The surface this nanobody covered was a patchwork of strands and loops, bordered by the target's N-terminal stretch, with charged side chains, hydrophobic spots and exposed backbone. It belonged to the flagellar brake protein YcgR from Thauera aminoaromatica. Every structure and binding effect we will discuss was computed, and none was measured in an experiment.

Here was the target: MAELSTPSPASPAPLDGGRGDELEKFTLRGARQILQLLQDLITHRGLITAHTGGGHSFMTAVLKVDEERGRVVLDPSPDPQANRRALAAPRLTCVTQLDGIRIQFPLVGLGEGQDKGRPALFAPLPAEMLRLQRREFYRLQVPLAHELSCLLKAEDLARKPVEVSARVIDIGAGGVAVVVPTGAAEFVIGGTLPACRLALPDGEPIELDLEVRNLNRQTQRNGTEQLRVGLRFAALPRAADTRIQRYIFKTERALNAKARGGL

And here was the starting nanobody: DVQLVESGGGLVQAGGSLRLSCAASGFTFSSYAMYWGRQAPGKGREWVSGISWGGGSEAYASSVKGRFTISRDNAKNTLYLQMNNLKPEDTALYYCAKQDYELGWMSSWGQGTQVTVSS

Numbering runs sequentially along each chain, without an antibody scheme. Each trial was built on, and compared with, the best design so far, which we will call the parent sequence.

Trial 1 made the swap S108→Y in the binder's CDR3, where serine had no lasting contact with the target. For predicted binding, it was beneficial, and Y108 joined the parent sequence. The tyrosine hydrogen-bonded to the backbone of target G55, and the binder shifted, bringing its Y101 against target L215 and R217. The longer side chain probably reached a partner that serine could not.

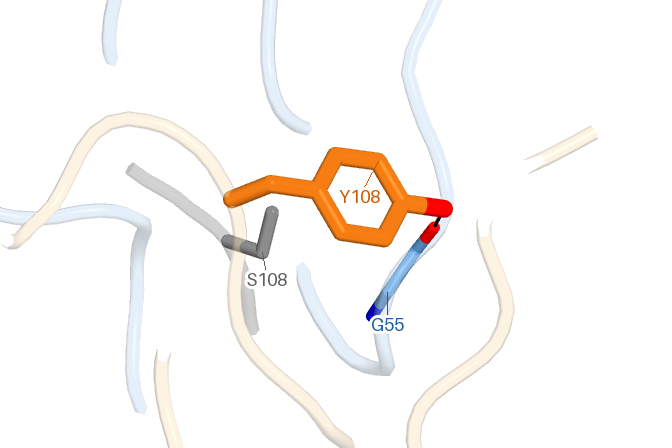
S108→Y near target G55, with the old side chain gray, the new one orange and the target blue. Each close-up shows one of several predicted models, with close polar atoms joined by dashes; the text follows the consensus of the predictions, so the two can differ.

Trial 2 took us to CDR2 with W53→R. The tryptophan had hydrogen-bonded to target E186 and rested against E186, F187 and L227. The modelled hold came out neither tighter nor looser, so the parent sequence stayed. Arginine formed a salt bridge with E186, but the other two contacts disappeared, and binder S52 let go of E186. The gains and losses may have cancelled.

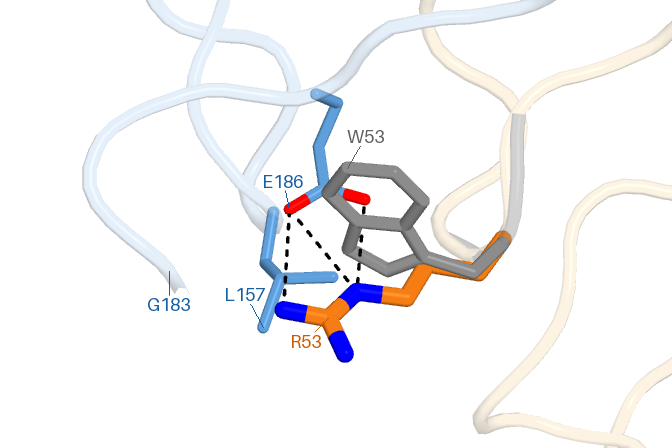
W53→R with target L157, G183 and E186.

Trial 3 was S57→V, at a CDR2 serine lying against target E186. What followed for predicted binding was severe impairment, and the swap was dropped. Valine added contact with target V188, but binder W53 lost its hydrogen bond to E186 and its contact with target F187. A side chain that branches so near the backbone may have disturbed the loop.

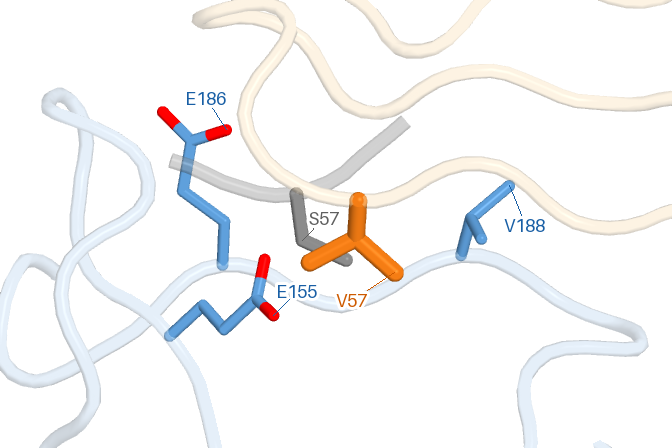
S57→V with target E155, E186 and V188.

Trial 4 replaced the same serine, still beside target E186, with S57→M. The computed effect was about neutral, and serine remained. In a shifted pose, methionine lay against target F187, V188, G191 and L193. So size alone seemed unlikely to explain valine's result, and a flexible, unbranched chain perhaps found room more easily.

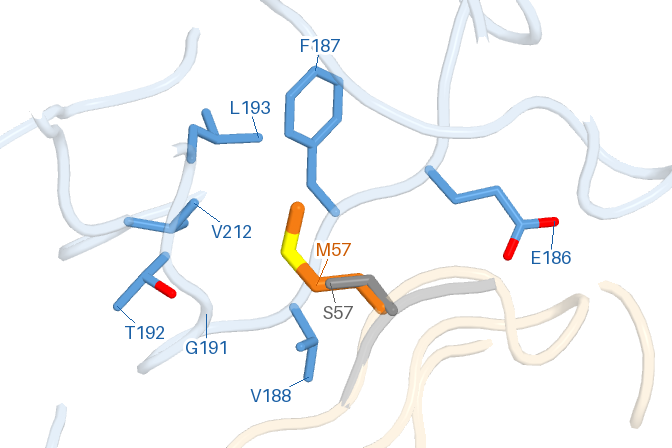
S57→M with target residues including E186, F187, V188, G191 and L193.

Trial 5, A59→G, removed the methyl group from a CDR2 residue that touched target G190. With this swap applied, binding was predicted to go down sharply, and alanine stayed. No reliable pose emerged, so we had no new contacts to inspect. Lost packing or glycine's extra flexibility could have been responsible.

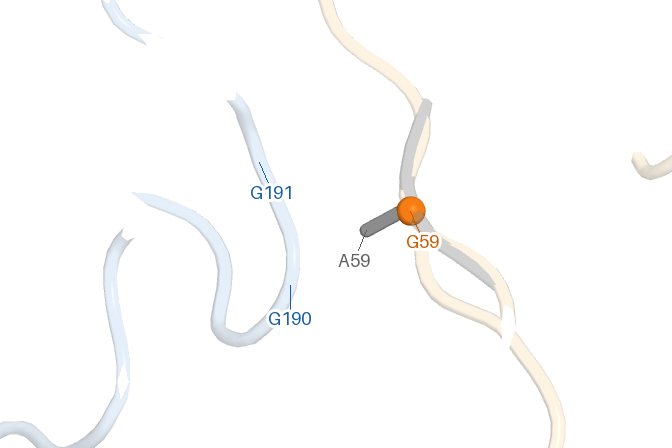
A59→G with target G190 and G191.

Trial 6 reversed a charge with K98→E, at a CDR3 lysine that made no persistent target contact. Edited this way, the binder was expected to bind far less strongly, and the swap was discarded. It could not be placed on the target with confidence, and contacts did not explain why. Perhaps the lysine supported the shape of CDR3.

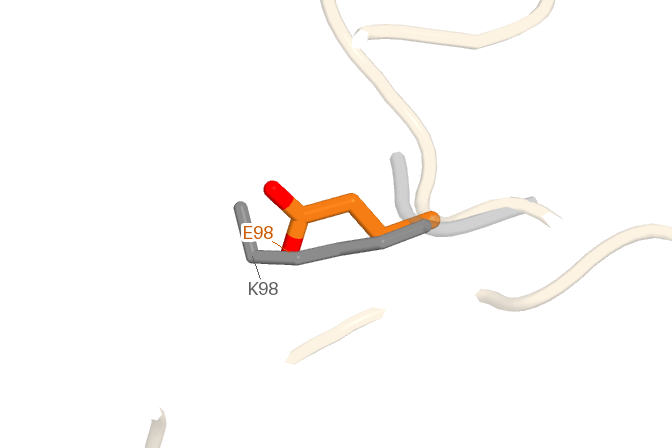
K98→E, with no target residue close enough to be drawn.

Trial 7 returned to the binder tryptophan that touched target E186, F187 and L227, this time with W53→S. For modelled binding, it was slightly beneficial, and S53 entered the parent sequence. Serine kept a hydrogen bond to E186 as the pose shifted. Binder A33 met target V188, although binder S52 lost its hold on E186. Taken with the arginine result, this suggested that the large ring was dispensable.

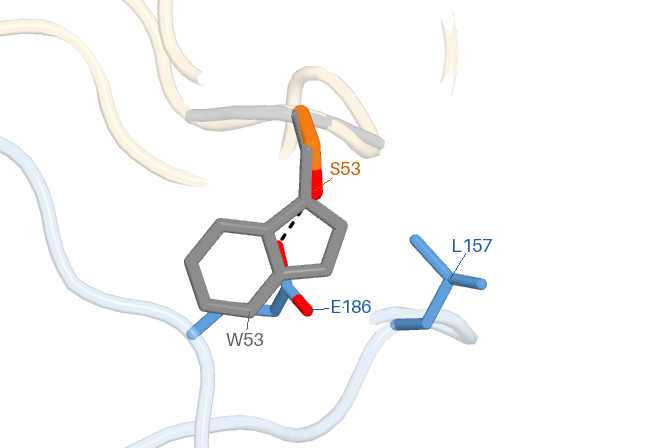
W53→S with target L157 and E186.

Trial 8 combined G56→N in CDR2 with Y101→Q in CDR3. The glycine had only grazed target E155 and R159, while the tyrosine had lain against target L215, N216, R217 and L227, its backbone hydrogen-bonding to N216. The predicted hold was much looser, and neither swap was kept. There was no dependable pose. Crowding a glycine turn or removing aromatic packing might each have hurt, but the trial could not separate them.

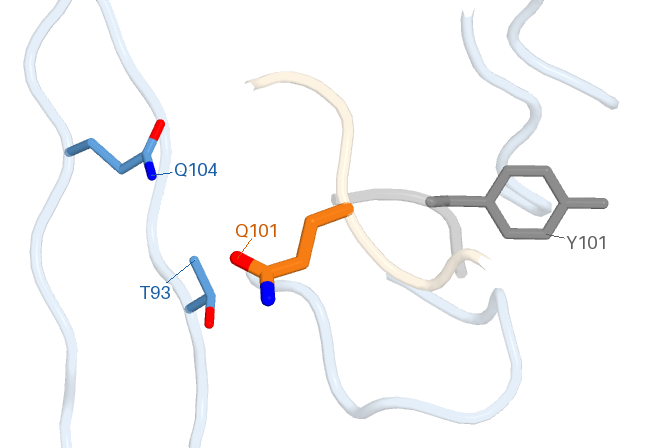
Y101→Q with target T93 and Q104.

Trial 9 paired A59→N with the CDR3 swap W105→H. The alanine had touched target G190, and the tryptophan target L23. What followed was essentially no net effect on computed binding, so the parent sequence stood. In a shifted pose, asparagine hydrogen-bonded to the backbone of target I189 and contacted G190 and G191, while histidine met target L4. Asparagine may have preserved packing that glycine could not, though one swap could also have masked the other.

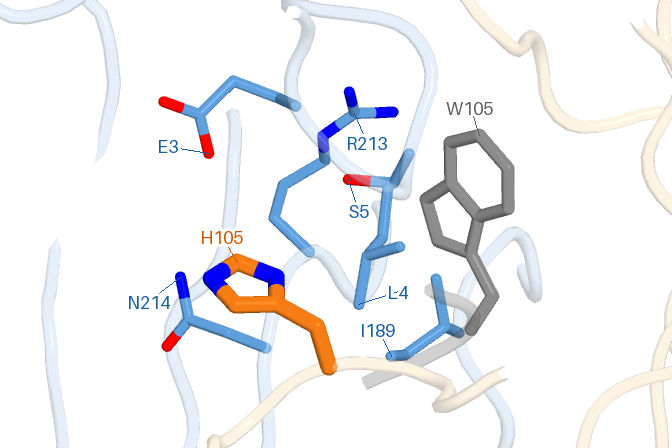
W105→H with target residues including L4, I189, R213 and N214.

Trial 10 changed neighbouring CDR3 residues, W105→Y and M106→F. Both had touched target L23, and the methionine also target L15. The predicted effect was strongly favorable for binding, and both joined the parent sequence. The binder shifted, setting Y105 against target L15 and L132, and F106 against target G18 and I189. Binder S52 also regained its hydrogen bond to target E186. The rings plausibly fitted this largely nonpolar patch better, but neither could take the credit alone.

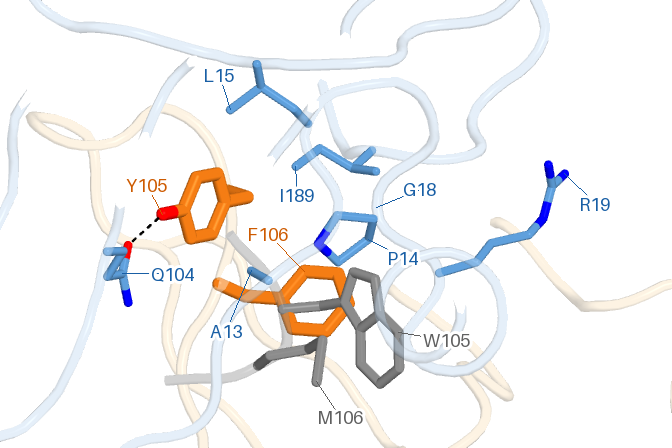
W105→Y and M106→F with target residues including P14, L15, G18 and I189.

Trial 11 made G54→K in the binder's CDR2, where the glycine backbone hydrogen-bonded to target E186. With lysine in place, modelled binding stayed about flat, and glycine was retained. The backbone bond survived a shift in pose, and lysine lay along target L157 and E186. The useful interaction here probably came from the main chain, which either residue could supply.

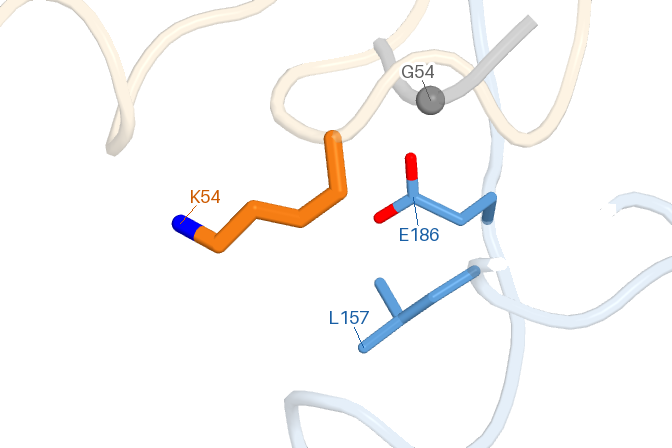
G54→K with target L157 and E186.

Trial 12 was G50→V, at a CDR2 glycine that just brushed target V188. So edited, the binder was predicted to bind much less strongly, and the swap was set aside. No trustworthy pose was found. There may simply have been too little room for valine, either at the interface or within the nanobody.

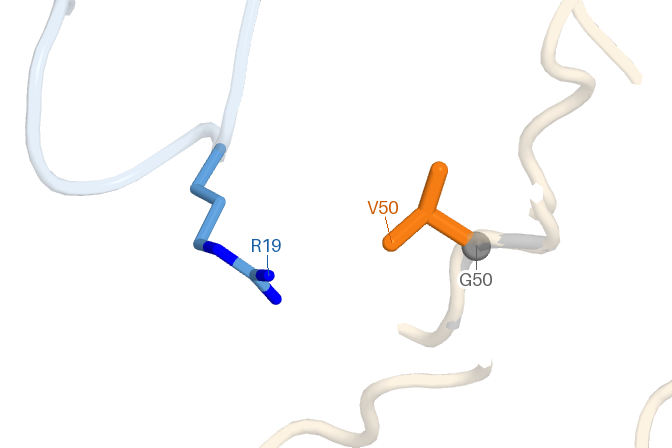
G50→V with target R19.

Trial 13 made Y101→H on its own. By now this binder tyrosine rested against target L215, R217 and L227 and shared a backbone hydrogen bond with R217. For predicted binding, the swap was very harmful, and tyrosine stayed. Histidine ended up elsewhere, against target H51, G53 and G55, while binder Q99 lost its contacts with target L215. Tyrosine's larger ring probably helped anchor CDR3 on those strands, a reading that also fitted the earlier trial containing glutamine.

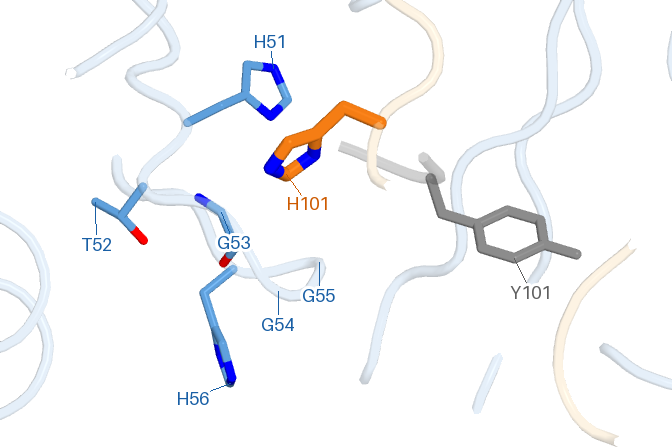
Y101→H with target residues H51 through H56.

Trial 14 made G104→Q, at a CDR3 glycine that hydrogen-bonded backbone to backbone with target L215. The computed hold was looser, and the parent sequence was unchanged. Glutamine touched target L23 and N214, but the backbone bond was gone, and in the shifted pose binder G55 lost its bond to target R159. Glycine had likely allowed a close approach that a side chain obstructed.

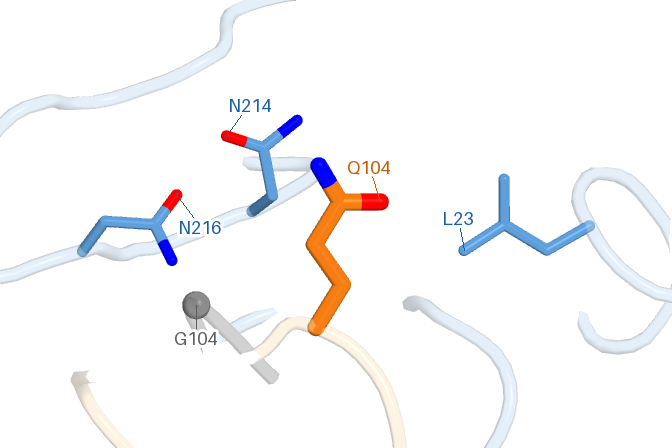
Binder G104→Q with target L23, N214 and N216.

The best design overall was therefore the one from trial 10, carrying W53→S, W105→Y, M106→F and S108→Y. Its predicted binding was far better than that of the start, and its interface was modelled with confidence.

Here was its sequence: DVQLVESGGGLVQAGGSLRLSCAASGFTFSSYAMYWGRQAPGKGREWVSGISSGGGSEAYASSVKGRFTISRDNAKNTLYLQMNNLKPEDTALYYCAKQDYELGYFSYWGQGTQVTVSS

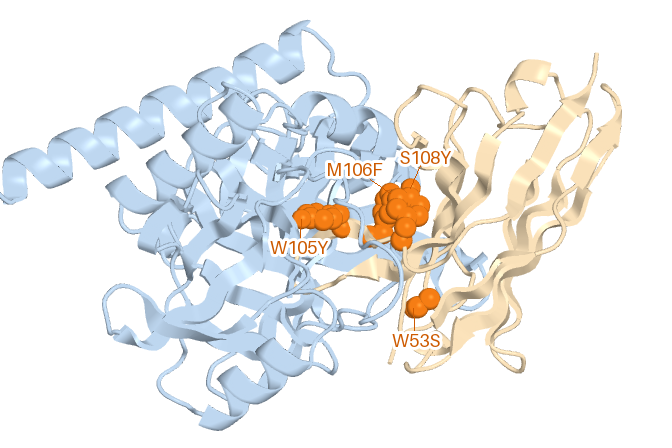
The whole final complex, with the target pale blue, the binder pale orange and the side chains that differ from the start as orange spheres.

So what did this target want from a binder? The predictions favored a CDR2 of small residues gathered around target E186, with binder S52 and the backbone of G54 to G56 supplying hydrogen bonds, and binder E58 pairing with target R159. Serine had a slight edge at binder position 53. Nearby, binder Y35, W47 and A59 covered target V188 to G190, although the first two were never varied.

In CDR3, the predictions favored tyrosine at 101 against target L215, R217 and L227, glycine at 104 for backbone pairing, and the aromatic pair Y105 and F106 by target L15, L132 and I189. They also favored tyrosine at 108, though its early hydrogen bond was absent from the final interface. They argued against valine at binder positions 50 and 57, glycine at 59, glutamate at 98, histidine at 101 and glutamine at 104. Extra contacts alone did not ensure better predicted binding, and the favored design combined aromatic packing with room for the two backbones to meet.